# Minibinder variants against a bacterial lipocalin-like domain-containing protein

The target is a bacterial lipocalin-like domain-containing protein.

Target sequence: MSAPMGCKLVGRWRIVEADIWDRAYLDLCGPATIVISADGRSEISFGAMQATLDIEYGPTSIAFTWIGSDEMDEVSGEGSAELLENGTIEIEFEYDNGDEAVLKATRDGFSTAC

Starting binder sequence: MSLFELLMVMKTISTAARIMVRNGESLEAFEVVADGILLLVPDEETRDKLRRHHRGEFIYQAERHERERRRNN

Folding the sequences together gives this model.
Amino acid sequence: MSAPMGCKLVGRWRIVEADIWDRAYLDLCGPATIVISADGRSEISFGAMQATLDIEYGPTSIAFTWIGSDEMDEVSGEGSAELLENGTIEIEFEYDNGDEAVLKATRDGFSTAC
Amino acid sequence: MSLFELLMVMKTISTAARIMVRNGESLEAFEVVADGILLLVPDEETRDKLRRHHRGEFIYQAERHERERRRNN
Repeated sequence: MSAPMGCKLVGRWRIVEADIWDRAYLDLCGPATIVISADGRSEISFGAMQATLDIEYGPTSIAFTWIGSDEMDEVSGEGSAELLENGTIEIEFEYDNGDEAVLKATRDGFSTAC
Repeated sequence: MSLFELLMVMKTISTAARIMVRNGESLEAFEVVADGILLLVPDEETRDKLRRHHRGEFIYQAERHERERRRNN
């Protein structure tokens, strides 16, 4: 397991695209974000979903499990993200029930998370 | 409308979708049900966002349900 300080994905990211959800849904309850922290306080939120992440770090990728709520139901799953050459990340997000989504995020250039 | 109320509306529509997919109901029947529930949402822009979202979810779940049925036969 590599140390979080070597991971290029650490930071705050704005989720801007998904394969199965439009932008209006992603931002329904506030700006869709994923925060990848070095200190174990990583989280994701989009649409009616909010979860905390438990991350294994690589230098240009992460793998994680997550636990959270979606439309107030307790949900959990796993996922991964990879840093792309253009500086964005692609996130694979999988629910334990088998639902899957692919998300794309850009590094948050402003401290405007709500 | 509060965040809690919005989430309750969404959960109600999602629950209806799941039941209707299981029962083999059409997209058109689901849209009638969803539009009825959406009357609880006063903001037209929010209703449009939810209508699009849940329509997409229904189509996805119906297609997934049908593939699983065919694999089991």

All structures and binding outcomes described here are computed predictions rather than measurements.

Trial 1. Following p.His53Leu, the complex with the target is predicted to be far less stable. In the starting design, which is the running best, His53 on binder helix 3 rests against target Tyr25. With leucine there, the binder cannot be placed on the target with confidence, so there are no new contacts to compare. The flat, polar histidine ring may suit the tyrosine in a way that a branched aliphatic side chain does not.

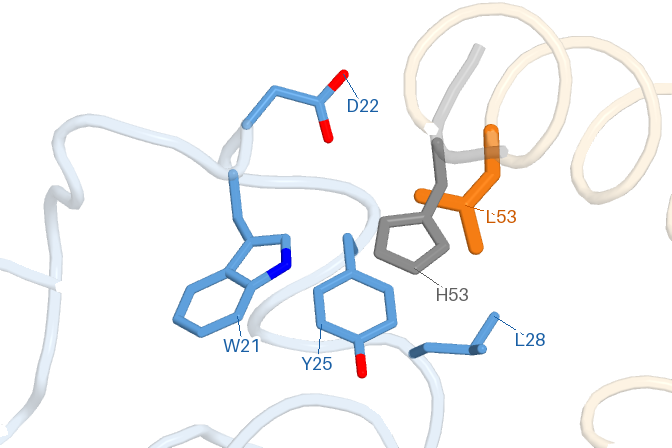
Binder edit p.His53Leu, with the old side chain in gray, the new one in orange, and target Trp21, Asp22, Tyr25 and Leu28 in blue. Here and below, any dashes link polar atoms that lie close in one sampled model; some don't hold up in repeat predictions, and the text doesn't count them.

Trial 2. For p.Phe4Met, the predicted call is no difference from the running best. Phe4 on binder helix 1 lies against Met72 in a target loop, and methionine keeps that contact. Either hydrophobic side chain appears to serve, with no need for an aromatic ring. The edit is not kept.

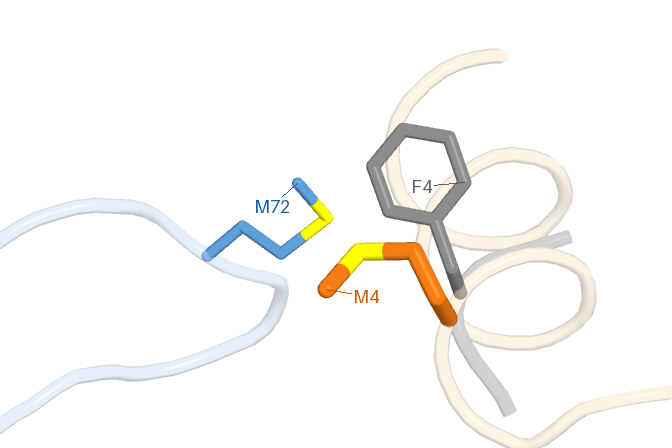
Binder edit p.Phe4Met beside target Met72.

Trial 3. Once p.Lys11Leu is made, the binder is expected to grip the target more loosely than the running best does. Lys11 on binder helix 1 forms a salt bridge with target Asp73, whereas leucine only grazes target Glu71 and Asp73. Binder Glu57 also ends up near the like charge of target Glu71. Losing a positive charge beside this acidic stretch is the likely cost, and lysine stays.

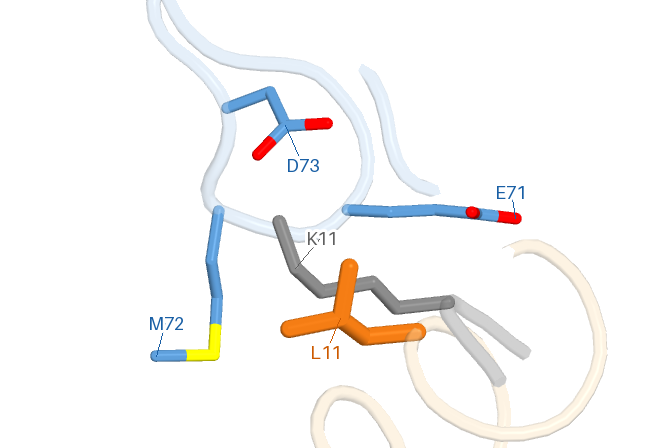
Binder edit p.Lys11Leu with target Glu71, Met72 and Asp73.

Trial 4. The variant with p.Ser14Asp and p.Tyr60Thr is likely to bind the target less avidly than the running best. On binder helix 1, Ser14 hydrogen-bonds to target Glu71, and aspartate replaces that bond with a close approach of negative charges. On binder helix 3, Tyr60 brushes target Asp99, while threonine makes no lasting contact. Repulsion is a plausible cause, but the effects of the two edits cannot be separated. Neither is kept.

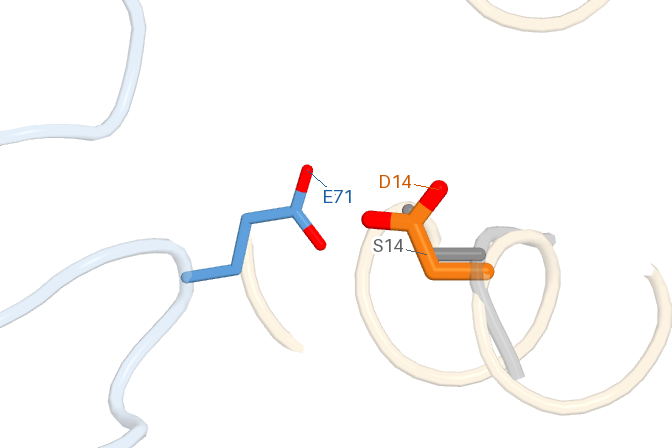
Binder edit p.Ser14Asp beside target Glu71.

Trial 5. The p.Leu7Lys substitution is neutral with respect to predicted affinity for the target. Leu7 on binder helix 1 sits against target loop residues Ala48 and Met72. Lysine holds these contacts and also reaches target Cys29, probably because the hydrocarbon part of its side chain can stand in for leucine. The running best is unchanged.

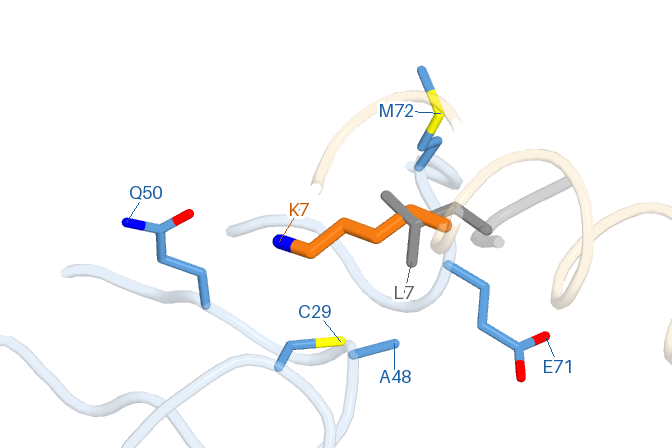
Binder edit p.Leu7Lys with target Cys29, Ala48, Gln50, Glu71 and Met72.

Trial 6. An edit is made to the binder: p.Met10Asn. The predicted outcome for binding is a decline. Met10 on binder helix 1 fits against target Leu28, Ala48 and Glu71. Asparagine still meets Leu28 and hydrogen-bonds to target Tyr25 and Glu71, but loses Ala48. Nearby, binder Leu7 gains contact with target Cys29, and binder Lys11 bonds to the backbone of target Glu71. The new hydrogen bonds apparently fail to repay the lost nonpolar packing, perhaps because polar groups must shed water to form them. Methionine stays.

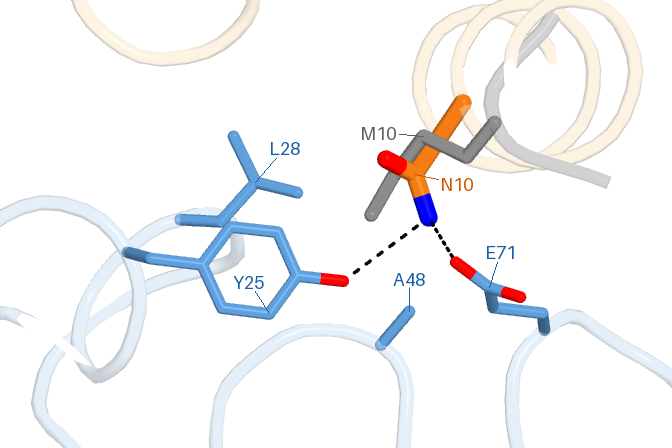
Binder edit p.Met10Asn with target Tyr25, Leu28, Ala48 and Glu71.

Trial 7. Following p.Lys11Asn, the modelled complex is less stable than that of the running best. The salt bridge from binder Lys11 to target Asp73 gives way to hydrogen bonds with Asp73 and the backbone of target Glu71. Since both a nonpolar and a neutral polar replacement fall short, the charge of lysine, and possibly its reach, seems to matter. The edit is dropped.

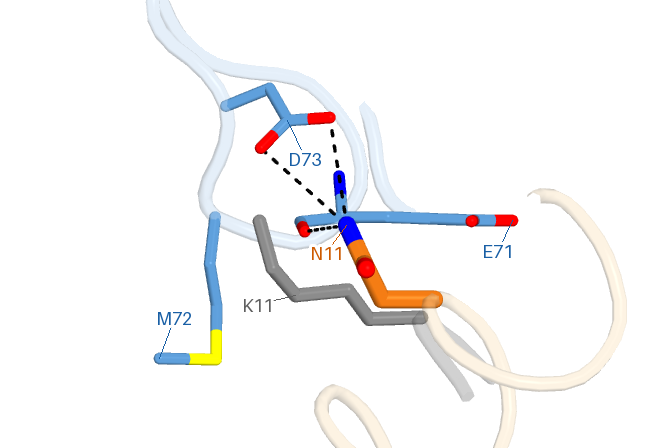
Binder edit p.Lys11Asn with target Glu71, Met72 and Asp73.

Trial 8. For p.Arg64Leu, the computed call is no difference. Arg64 on binder helix 3 forms a salt bridge with target Asp99 and a hydrogen bond to the backbone of target Asn97, while leucine has no persistent contact with the target. These polar interactions seem to add little net stability, as can happen when water competes for the same groups. The running best retains arginine.

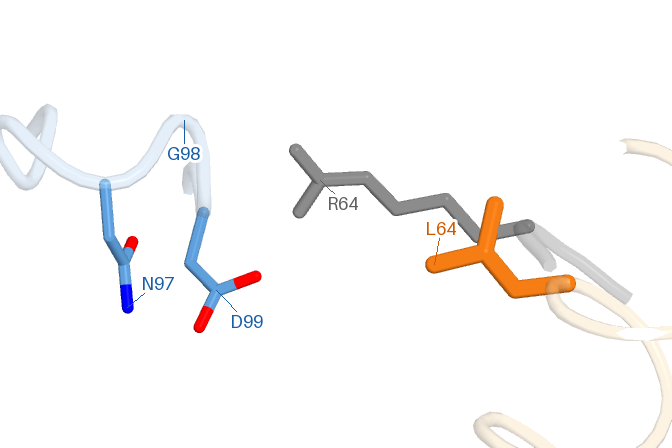
Binder edit p.Arg64Leu with target Asn97, Gly98 and Asp99.

Trial 9. Once p.Met10His and p.His53Trp are made, the binder is predicted to grip the target far more loosely than the running best does. Beforehand, binder Met10 contacts target Leu28, Ala48 and Glu71, and binder His53 contacts target Tyr25. Afterwards, no reliable bound arrangement emerges. Histidine is more polar and rigid than methionine, and tryptophan may be too bulky for its site, but either edit or both could be responsible. Both are discarded.

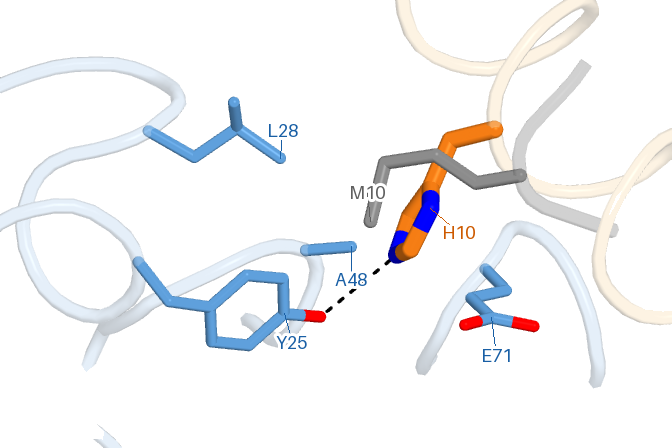
Binder edit p.Met10His with target Tyr25, Leu28, Ala48 and Glu71.

Trial 10. The variant with p.Ser14Pro and p.Arg52Glu is expected to bind far less avidly than the running best. The edits remove the binder side chains that hydrogen-bond to target Glu71 and form a salt bridge with target Asp22, respectively. The variant's position on the target is uncertain, so any explanation rests on general chemistry: proline can disrupt binder helix 1, and glutamate on helix 3 would bring a negative charge toward Asp22. Their shares of the loss are unknown, and neither is kept.

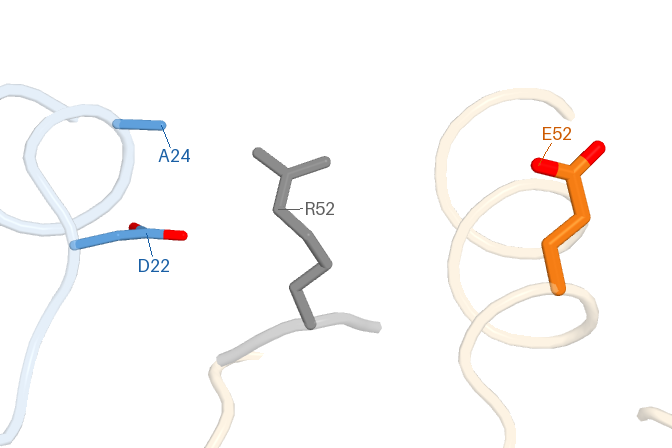
Binder edit p.Arg52Glu with target Asp22 and Ala24, shown with the variant laid onto the earlier design's pose.

Trial 11. The p.Leu7Arg substitution reduces predicted affinity for the target. Arginine at binder position 7 keeps the contact with target Met72, adds target Cys29 and hydrogen-bonds to target Gln50, while binder Lys11 settles against target Glu71. However, the contact that leucine makes with target Ala48 disappears. Lysine carries the same charge, preserves that contact and is tolerated in trial 5, so a poorer fit at Ala48 is a likelier cause than charge alone. Leucine stays.

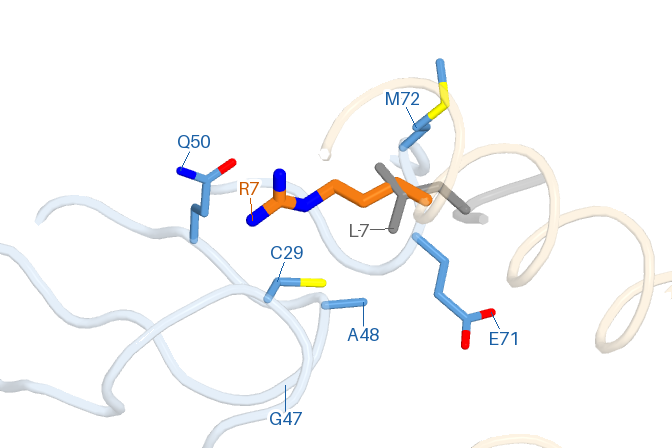
Binder edit p.Leu7Arg with target Cys29, Gly47, Ala48, Gln50, Glu71 and Met72.

Trial 12. An edit is made to the binder: p.Lys49Arg. The computed outcome for binding is a decline. Lys49 on binder helix 3 lies along target Ala24 and Leu28, whereas arginine touches only Ala24. Lysine seems to be serving through its hydrocarbon stem, and the broad charged end of arginine may fit this nonpolar patch less well. The edit is not kept.

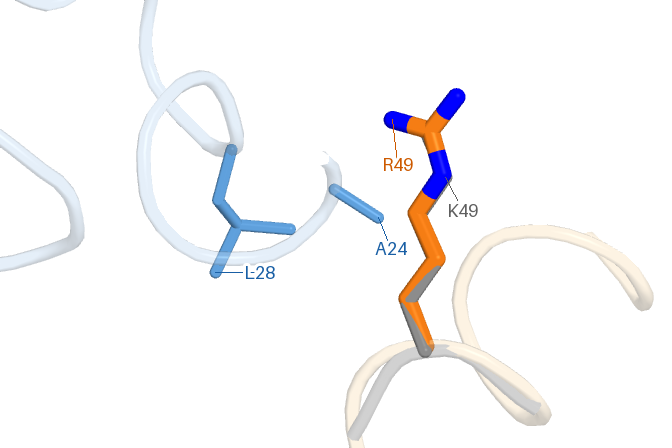
Binder edit p.Lys49Arg with target Ala24 and Leu28.

Trial 13. Following p.Arg64His, the complex is predicted to be about as stable as that of the running best. Histidine gives up the links from binder Arg64 to target Asn97 and Asp99 and forms no steady replacement. Elsewhere, binder Tyr60 leans on target Asp99, and binder Glu57 comes near the similarly charged target Glu71. As in trial 8, the arginine contacts look dispensable. The running best is unchanged.

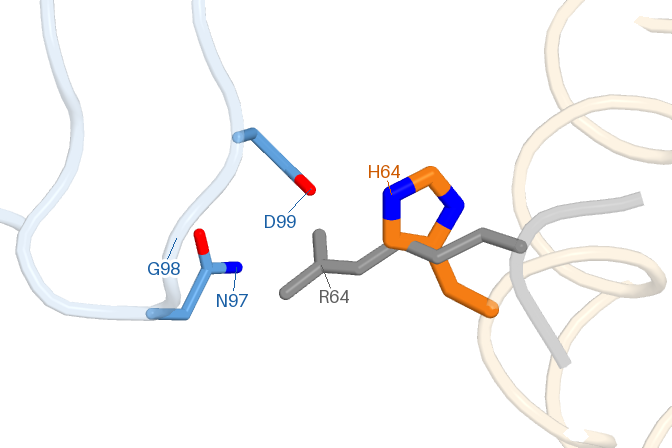
Binder edit p.Arg64His with target Asn97, Gly98 and Asp99.

Trial 14. For p.Lys49Ile, the predicted call is better than the running best. Like lysine, isoleucine at binder position 49 contacts target Ala24 and Leu28, and it also meets Tyr25 in the same target helix as Ala24. Binder His53 gains contact with target Trp21, while binder Leu3 loses contact with target Cys29. A branched, uncharged side chain probably covers this largely nonpolar patch more fully. The edit is carried forward, and this variant becomes the running best.

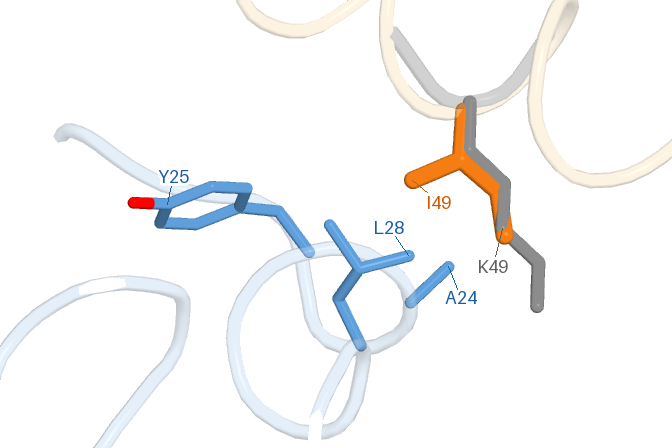
Binder edit p.Lys49Ile with target Ala24, Tyr25 and Leu28.

Trial 15. Once p.Phe4Met and p.Glu57Phe are made, the binder is expected to grip the target more tightly than the running best does. Binder Met4 meets target Met72 just as phenylalanine does. Glu57 on binder helix 3 hydrogen-bonds to target Trp21 in the starting design but has no stable target contact in the running best, and Phe57 has none either. Elsewhere, binder Arg18 gains a salt bridge with target Asp99, binder Tyr60 reaches target Ile20, and binder His53 leaves target Trp21. The neutral result of p.Phe4Met in trial 2 points toward p.Glu57Phe, although that comparison uses an earlier design. Direct contacts at the edited positions do not explain the gain, but removing a negative charge near an acidic surface may help. Both edits are carried forward.

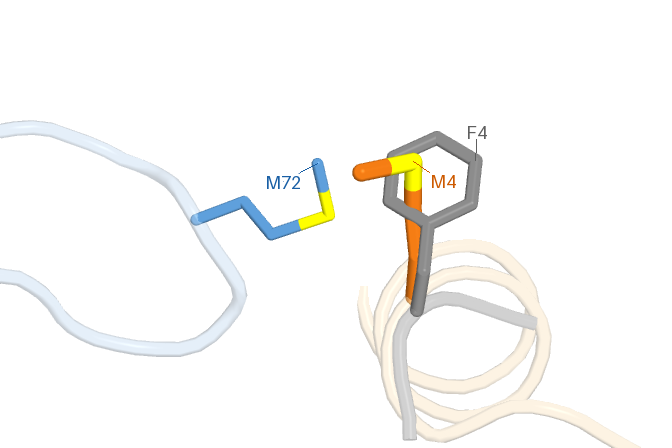
Binder edit p.Phe4Met next to target Met72.

Trial 16. The p.Arg64Lys variant is predicted to bind the target about as well as the running best. At binder position 64, both side chains hydrogen-bond to the backbone of target Asn97, lie against target Gly98 and form a salt bridge with target Asp99. The swap preserves charge and contacts at a position that already appears tolerant. Arginine stays.

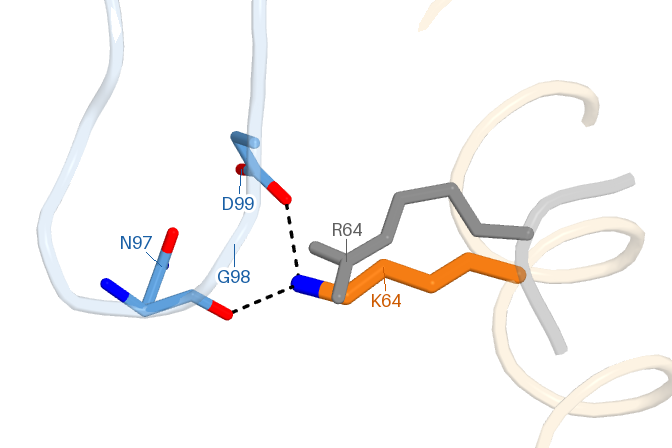
Binder edit p.Arg64Lys with target Asn97, Gly98 and Asp99.

Trial 17. The p.Ile49Ala substitution reduces modelled affinity for the target. Binder Ile49 spans target Ala24, Tyr25 and Leu28, but alanine only just reaches Ala24. Together with the lysine and arginine results, this suggests that coverage of the patch is what counts, and that being nonpolar is not enough without sufficient size. The running best keeps isoleucine.

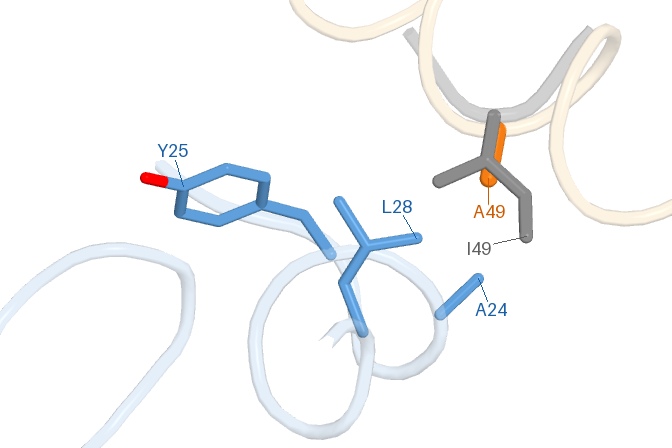
Binder edit p.Ile49Ala with target Ala24, Tyr25 and Leu28.

Trial 18. An edit is made to the binder: p.Tyr60Arg. The predicted outcome for binding is an improvement. In the running best, binder Tyr60 rests on target Ile20 and Asp99 and hydrogen-bonds to the backbone of target Glu100. Arginine keeps the packing, gives up that hydrogen bond and forms a salt bridge with Asp99. Binder Arg18 and Gln61 lose their bonds to Asp99, and binder Met10 loses a contact with target Tyr25. A side chain that both packs here and complements the acidic loop appears to outweigh those losses. The edit joins the running best.

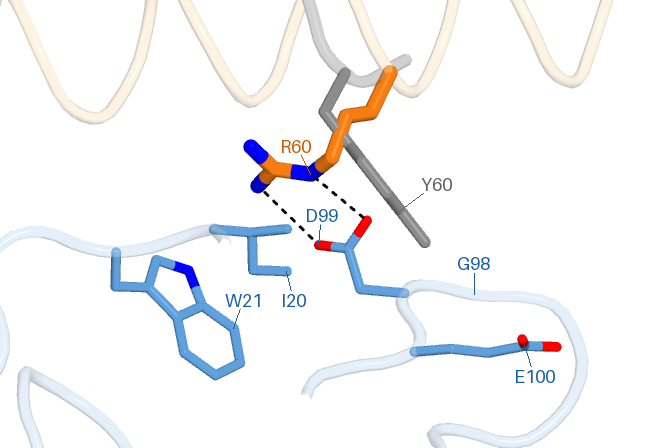
Binder edit p.Tyr60Arg with target Ile20, Trp21, Gly98, Asp99 and Glu100.

Trial 19. Following p.Leu7Phe, the computed complex is about as stable as that of the running best. Phenylalanine at binder position 7 retains leucine's contacts with target Ala48 and Met72 and extends to target Cys29 and Glu71. Binder Arg60 gains a hydrogen bond to the backbone of target Ile20, while binder Ile49 slips off target Leu28. The gains and the loss may offset each other, or leucine may already supply the packing that matters. The edit is not kept.

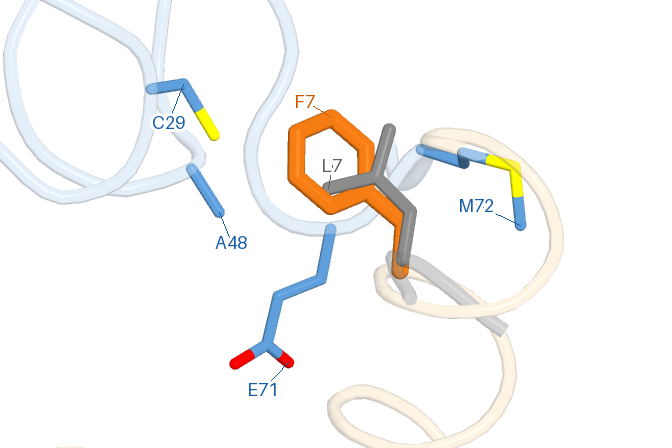
Binder edit p.Leu7Phe with target Cys29, Ala48, Glu71 and Met72.

The best design overall is the variant from trial 18, which carries p.Phe4Met, p.Lys49Ile, p.Glu57Phe and p.Tyr60Arg. It is predicted to bind far better than the starting design, and its interface is modelled with confidence.

Final binder sequence: MSLMELLMVMKTISTAARIMVRNGESLEAFEVVADGILLLVPDEETRDILRRHHRGFFIRQAERHERERRRNN

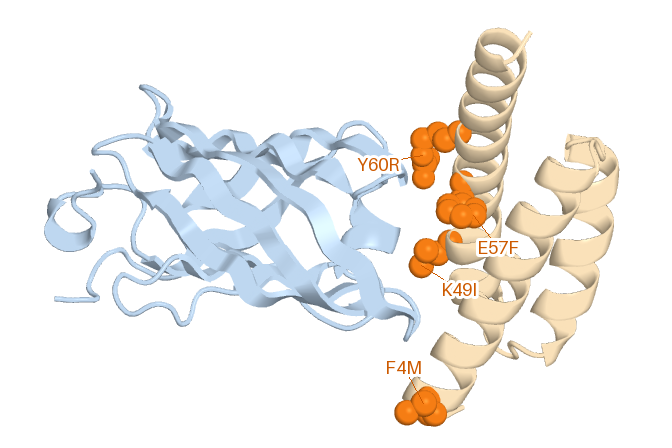
The whole final complex, with the target in pale blue, the binder in pale orange and the side chains that differ from the starting design as orange spheres.

Against this target, the predictions favor nonpolar packing combined with positive or hydrogen-bonding partners for its acidic residues. On binder helix 1, Leu3, Met4, Leu7, Met8 and Met10 together cover target Leu28, Cys29, Ala48 and Met72. Binder position 4 accepts phenylalanine or methionine, position 7 accepts leucine, lysine or phenylalanine, all of which reach target Ala48, and position 10 does better with methionine than with asparagine. The same helix is best served by lysine at position 11 opposite target Asp73 and, on evidence from paired edits only, a small hydrogen-bonding serine at position 14 opposite target Glu71.

On binder helix 3, the predictions favor a hydrophobic side chain at position 49 large enough to span target Ala24, Tyr25 and Leu28, histidine at position 53 against target Tyr25, and arginine at position 60 against target Ile20 and Asp99. Binder Arg52 pairs with target Asp22 and binder His54 hydrogen-bonds to target Glu71, though neither is tested alone. Phenylalanine is probably preferable to glutamate at binder position 57, while position 64 tolerates every replacement tried. The predictions argue against removing the charge at binder position 11, leucine at 53, arginine at 7 or 49, and alanine at 49. Less certainly, because these edits come in pairs, they also argue against acidic side chains facing target Glu71 or Asp22, proline within binder helix 1, and histidine at binder position 10 together with tryptophan at 53.